Q: Which surface of the target does the binder cover? The target is the nickel-binding C-terminal domain-containing NikR transcription factor protein from Terriglobus albidus.

Target sequence: MRYEVQLELEDHHRMLSRVLQALEHAQAIVEHLTLDRRAGRLHCCLIAQVDSQRRARMESLLWKIHSVVRLSVYASPSPSTGCGRIP

Starting minibinder: PSREEIKREAERLMERVIEWDLKGEKELGKELLRDIRRFAKKYGSASPEIMELLRRLEAVMKKILAAKEPDAELESDKNEAINILYRIIKAQ

Folding the sequences together gives this model.
Amino acid sequence: MRYEVQLELEDHHRMLSRVLQALEHAQAIVEHLTLDRRAGRLHCCLIAQVDSQRRARMESLLWKIHSVVRLSVYASPSPSTGCGRIP
Amino acid sequence: PSREEIKREAERLMERVIEWDLKGEKELGKELLRDIRRFAKKYGSASPEIMELLRRLEAVMKKILAAKEPDAELESDKNEAINILYRIIKAQ
Repeated sequence: MRYEVQLELEDHHRMLSRVLQALEHAQAIVEHLTLDRRAGRLHCCLIAQVDSQRRARMESLLWKIHSVVRLSVYASPSPSTGCGRIP
Repeated sequence: PSREEIKREAERLMERVIEWDLKGEKELGKELLRDIRRFAKKYGSASPEIMELLRRLEAVMKKILAAKEPDAELESDKNEAINILYRIIKAQ
């Protein structure tokens, strides 16, 4: 199942690496990523393919990143469209 | 060159692009382009896919560095560069 994963994190060094590691541990395949750095925050939107039964594990692993302020996950059935809602 | 070496070097470049602040770090951008060209020279013959991705990466970086003012379009170009590097990493 393809998901649009929207993250807002405090902008610390190597935050994208931590996000990608968490997604790898959840056995999610990242197809696309978009980053926007604003006001000390990193806004991250990813298109991730993961089994629907592993979605909850993916969300749990992402929330364990201390810097995560906001996490939203939406089903994204459109192939290769990228993230449409980066603020 | 080994697949692991290419992956590690592409990861290092991607982290540097992510950390690059377009508003205050023109010299970092020039250094990145130089290092991307060196990466392409050293690893570009690994596959036609890698060569094409590196050509696109160089073009995007040159576009960013040629711009007179940073704006939302340049942030979009920076994200394109990040995605190209991520695709190189995933190809390994």

A: Binder helices 1 and 4 cover a target helix bearing L16, S17 and L20, and the strand running from V30 to R37. Every structure and binding outcome here is computed rather than measured.

Q: Trial 1 makes E19->K and N79->H. Binder E19 grazes target H13, R14 and R37, while N79 rests on target T34 and L35, hydrogen-bonding to the latter's backbone. Where does the variant land relative to the start, our first reference?

A: Below it, by prediction. No reliable pose emerges, so neither change can be singled out.

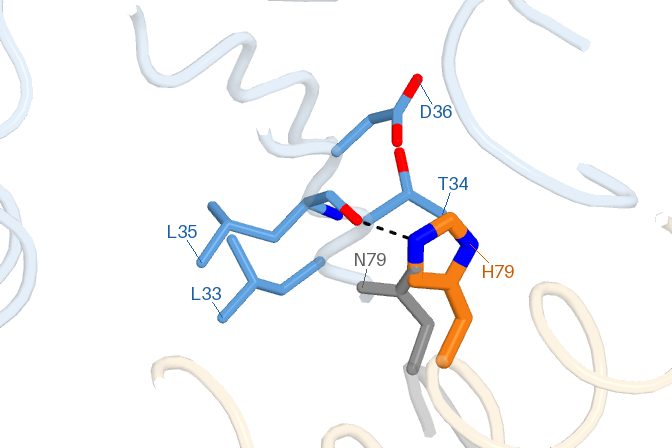
N79->H beside target L33 to D36, with the old side chain gray, the new one orange and target residues blue. Dashes in these pictures mark polar contacts in a single prediction; the text follows the consensus of the predictions, so the two can differ.

Q: Trial 2 makes G24->R, at a loop position without steady target contact. Is it a help, a hindrance or neither?

A: Neither, in the model. Arginine finds no lasting partner either, which probably explains it.

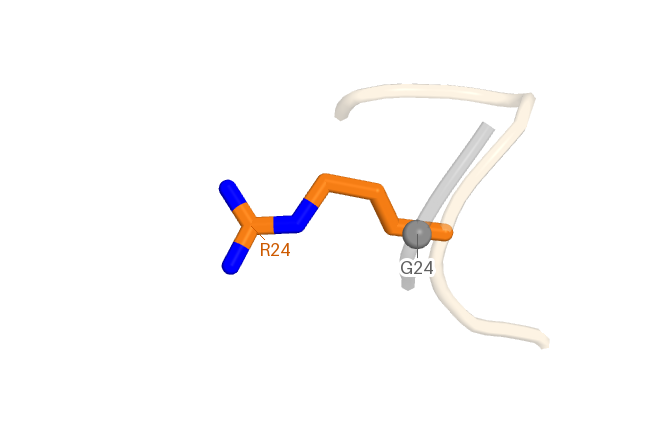
G24->R, with no target residue near enough to draw.

Q: Trial 3 makes E15->I in helix 1, where glutamate hydrogen-bonds to target S17. How does this variant bind?

A: It is predicted to bind more weakly than the reference. Its placement is uncertain, but isoleucine cannot supply that side-chain bond.

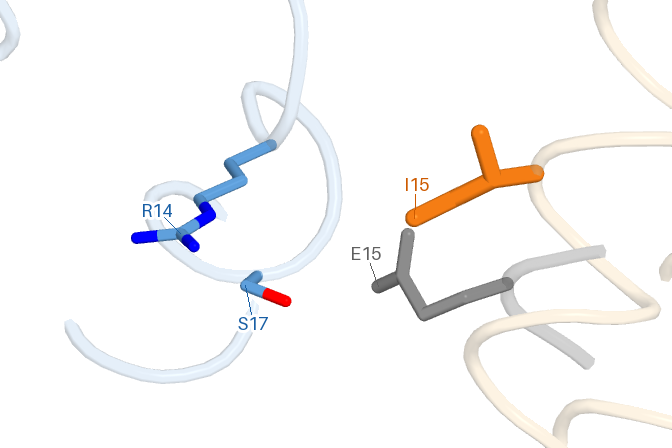
E15->I beside target R14 and S17.

Q: Trial 4 makes I18->V in helix 1. Isoleucine touches target L16 and L35, with a backbone hydrogen bond to R37. Is the variant a stronger binder?

A: Yes, predicted stronger, and it becomes the reference. The smaller valine keeps the L35 and R37 interactions; the contacts do not explain the gain.

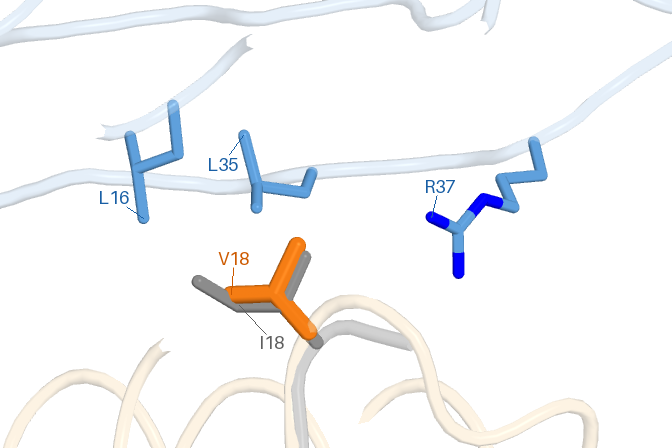
I18->V beside target L16, L35 and R37.

Q: Trial 5 makes Y86->F in helix 4, where tyrosine lies against target L20, V30 and L33. Does it weaken the interaction?

A: Yes, greatly, in the prediction. Phenylalanine touches the same residues, so the missing hydroxyl seems to matter in a way the contacts do not reveal.

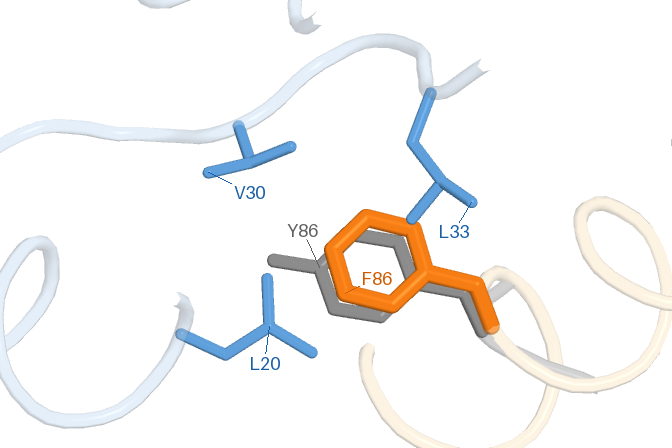
Y86->F beside target L20, V30 and L33.

Q: Trial 6 combines E19->Q, N83->M and Y86->W. Besides replacing that tyrosine, it alters E19, now hydrogen-bonded to target H13, and N83, bonded to the target's L33 backbone. Where does it land?

A: On par in the model, so the reference stays. The binder shifts: Q19 bonds to target R37, M83 meets target V30 and L33, and W86 meets target L20, Q21 and E24. Losses, including binder E15's bond to target S17, may offset these gains.

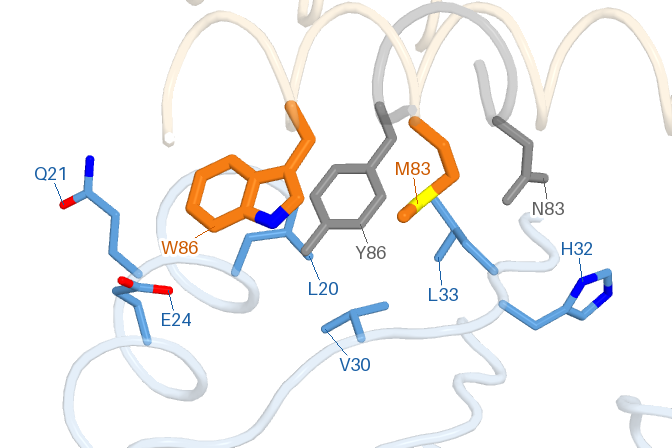
Y86->W and N83->M beside target L20, Q21, E24, V30 and L33.

Q: Trial 7 makes D21->F and L22->M, at helix 1 positions lacking steady target contact. What is your verdict?

A: A large predicted help, and both carry forward. In a shifted pose, F21 covers target L35, D36, R37 and L42, while M22 nestles among target D11, M15, R37, R41 and L42. Both backbones bond to R37, and binder K7 gains a salt bridge to target E24. Burying more nonpolar surface probably helps, though the credit cannot be divided.

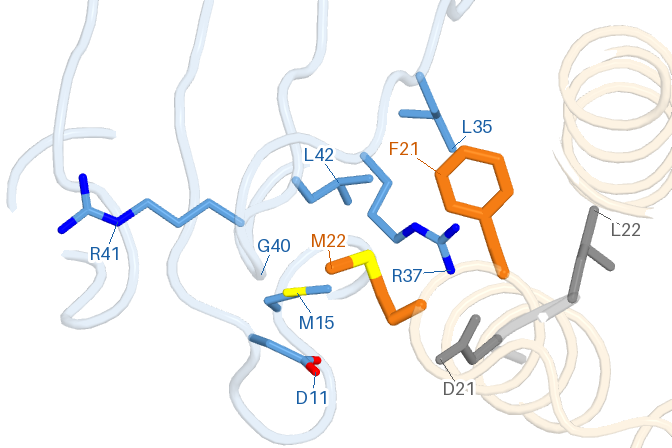
L22->M and D21->F beside target M15, L35, R37 and L42, with the old binder laid onto the new pose.

Q: Trial 8 makes E15->Q, M22->A and E75->K. E15 pairs with target R14 and S17, and M22 fills the patch just described. E75, in helix 4, bonds to the target's R37 backbone beside the like-charged D36. How does the variant bind?

A: Far more weakly, the prediction says, with no dependable pose. Losing E15's salt bridge and M22's bulk could both contribute.

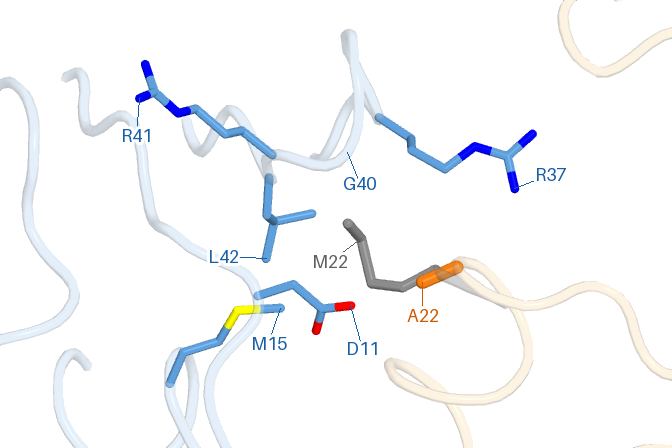
M22->A beside target D11, M15, R37 and L42, with the variant laid onto the earlier pose.

Q: Trial 9 makes K7->R, F21->M and E75->N. In helix 1, K7 pairs with target E24 and F21 covers the patch around target L35; E75 still adjoins target D36. Is this a stronger binder?

A: Yes, computed to be stronger, making it the reference. R7 keeps the salt bridge, M21 touches target L35, and N75 bonds to that leucine's backbone. Relieving repulsion from D36 is plausible, but no change is isolated.

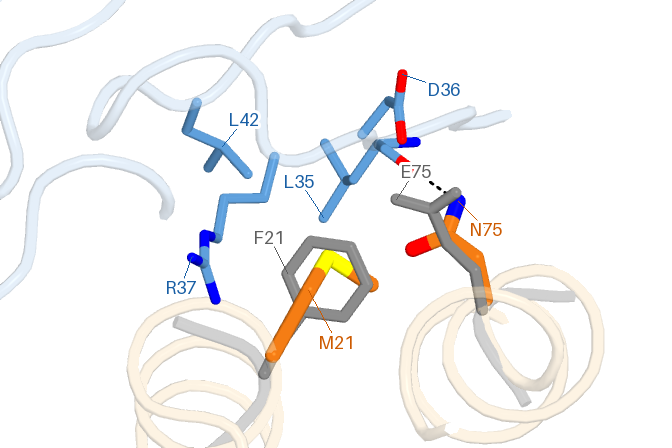
F21->M and E75->N beside target L35, D36, R37 and L42.

Q: Trial 10 makes N75->A, removing the amide bonded to the target's L35 backbone. Does that weaken the interaction?

A: No, predicted binding is essentially unaffected, and the reference stays. Alanine makes no steady contact, suggesting that bond is dispensable.

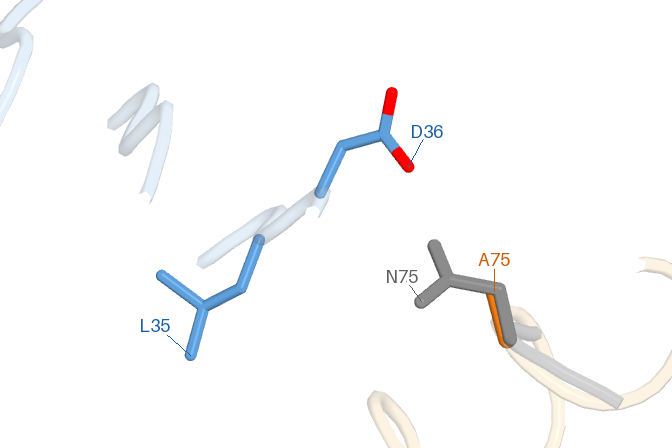
N75->A beside target L35 and D36.

Q: Trial 11 makes R7->K, M22->L and K78->R. R7 pairs with target E24, M22 occupies the patch around target M15, and K78 in helix 4 has no steady partner. Where does it land?

A: Below the reference, as modelled. Neither K7 nor R78 holds a contact, and L22 keeps most of the patch but misses target R41. Binder N75 and Y86 also lose contacts, so several losses may add up.

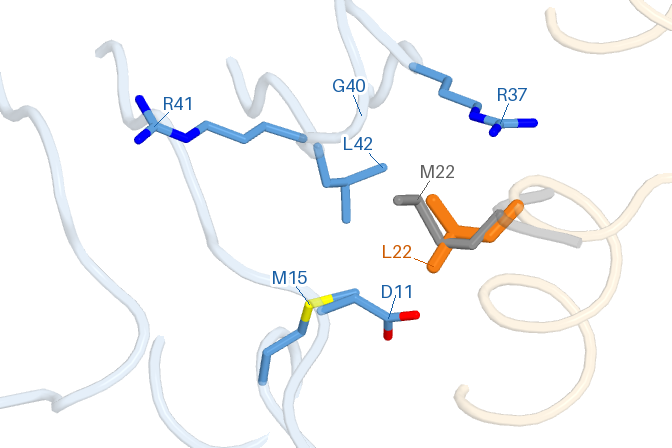
M22->L beside target D11, M15, R37, R41 and L42.

Q: Trial 12 makes E15->T and I82->Q. E15 engages target R14 and S17, and I82 in helix 4 rests on target L35. Help, hindrance or neither?

A: A large predicted hindrance, leaving the pose unresolved. Removing a salt bridge and putting a polar amide against leucine are both possible causes.

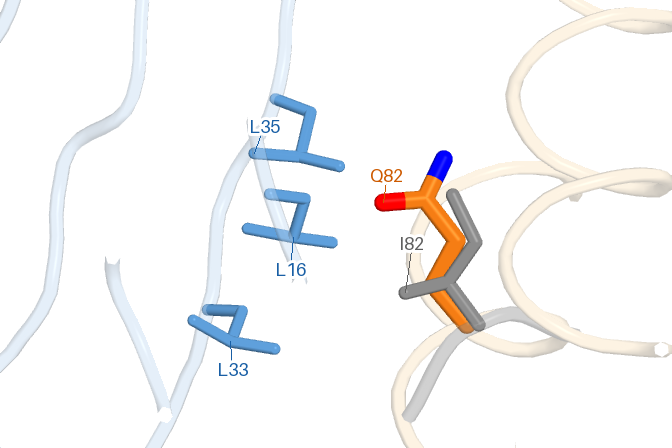
I82->Q beside target L16, L33 and L35, with the variant laid onto the earlier pose.

Q: Trial 13 makes N75->L, again replacing the side chain bonded to the target's L35 backbone. How does it bind?

A: About as the reference does, by prediction, so it is not kept. L75 leans on target D36, and binder N83 gains contact with target L33. This position appears to accept varied uncharged residues.

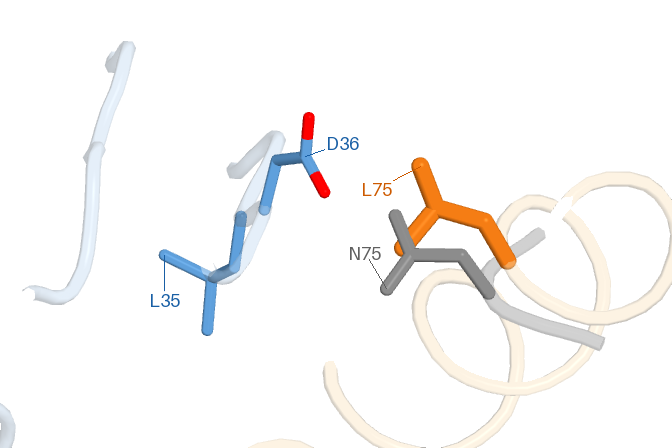
N75->L beside target L35 and D36.

Q: Trial 14 makes E15->G, M21->D and M22->L. The old residues meet target R14 and S17, L35, and the M15 patch, respectively. Is this a stronger binder?

A: No, it is predicted to be far weaker. The binder shifts, and none of the new residues holds a contact. Helix 1 probably suffers from losing polar and nonpolar anchors together, and glycine may also loosen it.

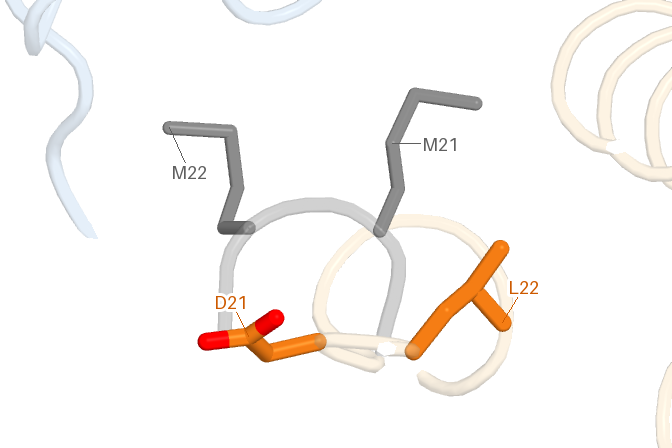
M22->L and M21->D, with the old binder laid onto the new pose and no target residue near enough to draw.

Q: Trial 15 makes I82->V and K90->E in helix 4. I82 touches target L35, and K90 bonds to the target's V30 backbone. Do they weaken the interaction?

A: No, modelled binding is about the same, and the reference stands. V82 still reaches L35, while E90 only brushes V30. A smaller hydrophobic residue seems sufficient, and the lysine's bond looks optional.

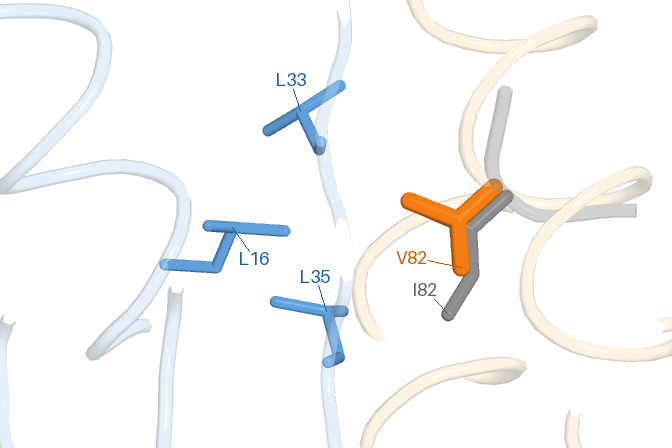
I82->V beside target L16, L33 and L35.

Q: Trial 16 makes M14->Y in helix 1, where methionine lies against target L16 and L20. Where does it land?

A: Far below the reference in the prediction, without a trustworthy pose. A bulky, rigid ring may not fit where flexible methionine does.

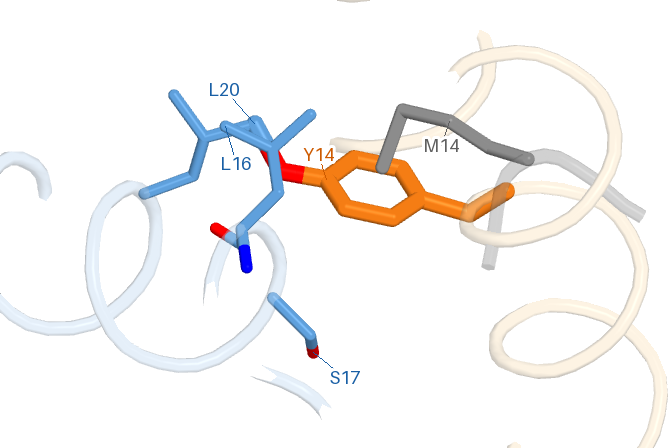
M14->Y beside target L16, S17 and L20.

Q: Trial 17 makes E11->A, V18->T and N79->Y. E11 in helix 1 forms a salt bridge with target R14 and hydrogen bonds with S17 and Q21. Binder V18 now touches target L16, and N79 bonds to the target's L35 backbone. Your verdict?

A: A large computed hindrance, with no reliable placement. Lost polar bonds or crowding by tyrosine could be responsible, but the effects cannot be separated.

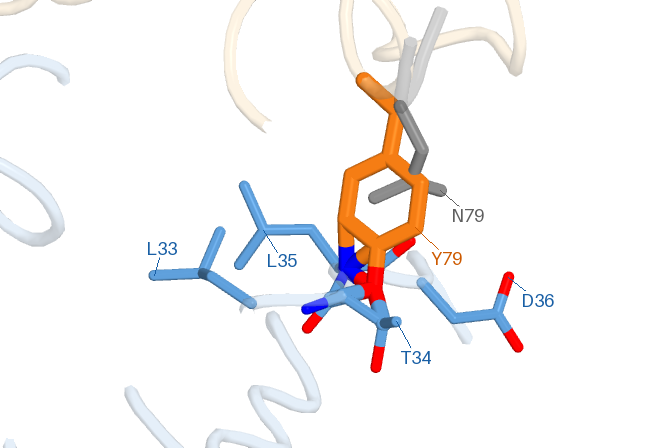
N79->Y beside target L33 to D36.

Q: Trial 18 makes E15->R, N83->Q and K90->L. E15 engages target R14 and S17, while N83 and K90 bond to the target backbone at L33 and V30. How does this variant bind?

A: It is expected to bind far more weakly, and its pose is uncertain. Arginine could repel target R14, although the other changes may contribute.

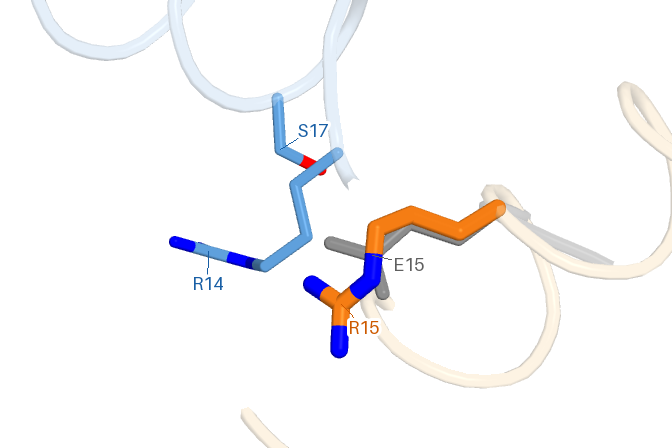
E15->R beside target R14 and S17, with the variant laid onto the earlier pose.

Q: Which design is best overall?

A: The one from trial 9, predicted to bind far better than the start, with a confidently modelled interface. It carries K7->R, I18->V, D21->M, L22->M and E75->N.

Final sequence: PSREEIRREAERLMERVVEWMMKGEKELGKELLRDIRRFAKKYGSASPEIMELLRRLEAVMKKILAAKEPDAELNSDKNEAINILYRIIKAQ

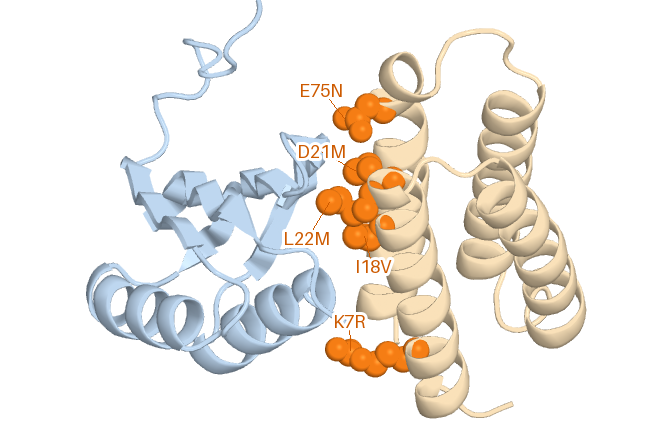
The final complex, with the target pale blue, the binder pale orange and side chains that differ from the start as orange spheres.

Q: What does this target want from a binder?

A: On helix 1, the predictions favor glutamates at 11 and 15 facing target R14 and S17, and arginine at 7 facing target E24. Nonpolar binder residues sit alongside: M14 and V18 against target L16, M21 against target L35, and M22 in the patch around target M15 and L42.

On helix 4, they favor tyrosine at 86, isoleucine or valine at 82, and an uncharged residue at 75. Binder N79 and N83 bond to the target strand's backbone, though their value, like that of several other positions, is inferred from combined changes.

The predictions argue most directly against tyrosine at 14, phenylalanine at 86, and replacing E15, since every variant lacking that glutamate fares worse.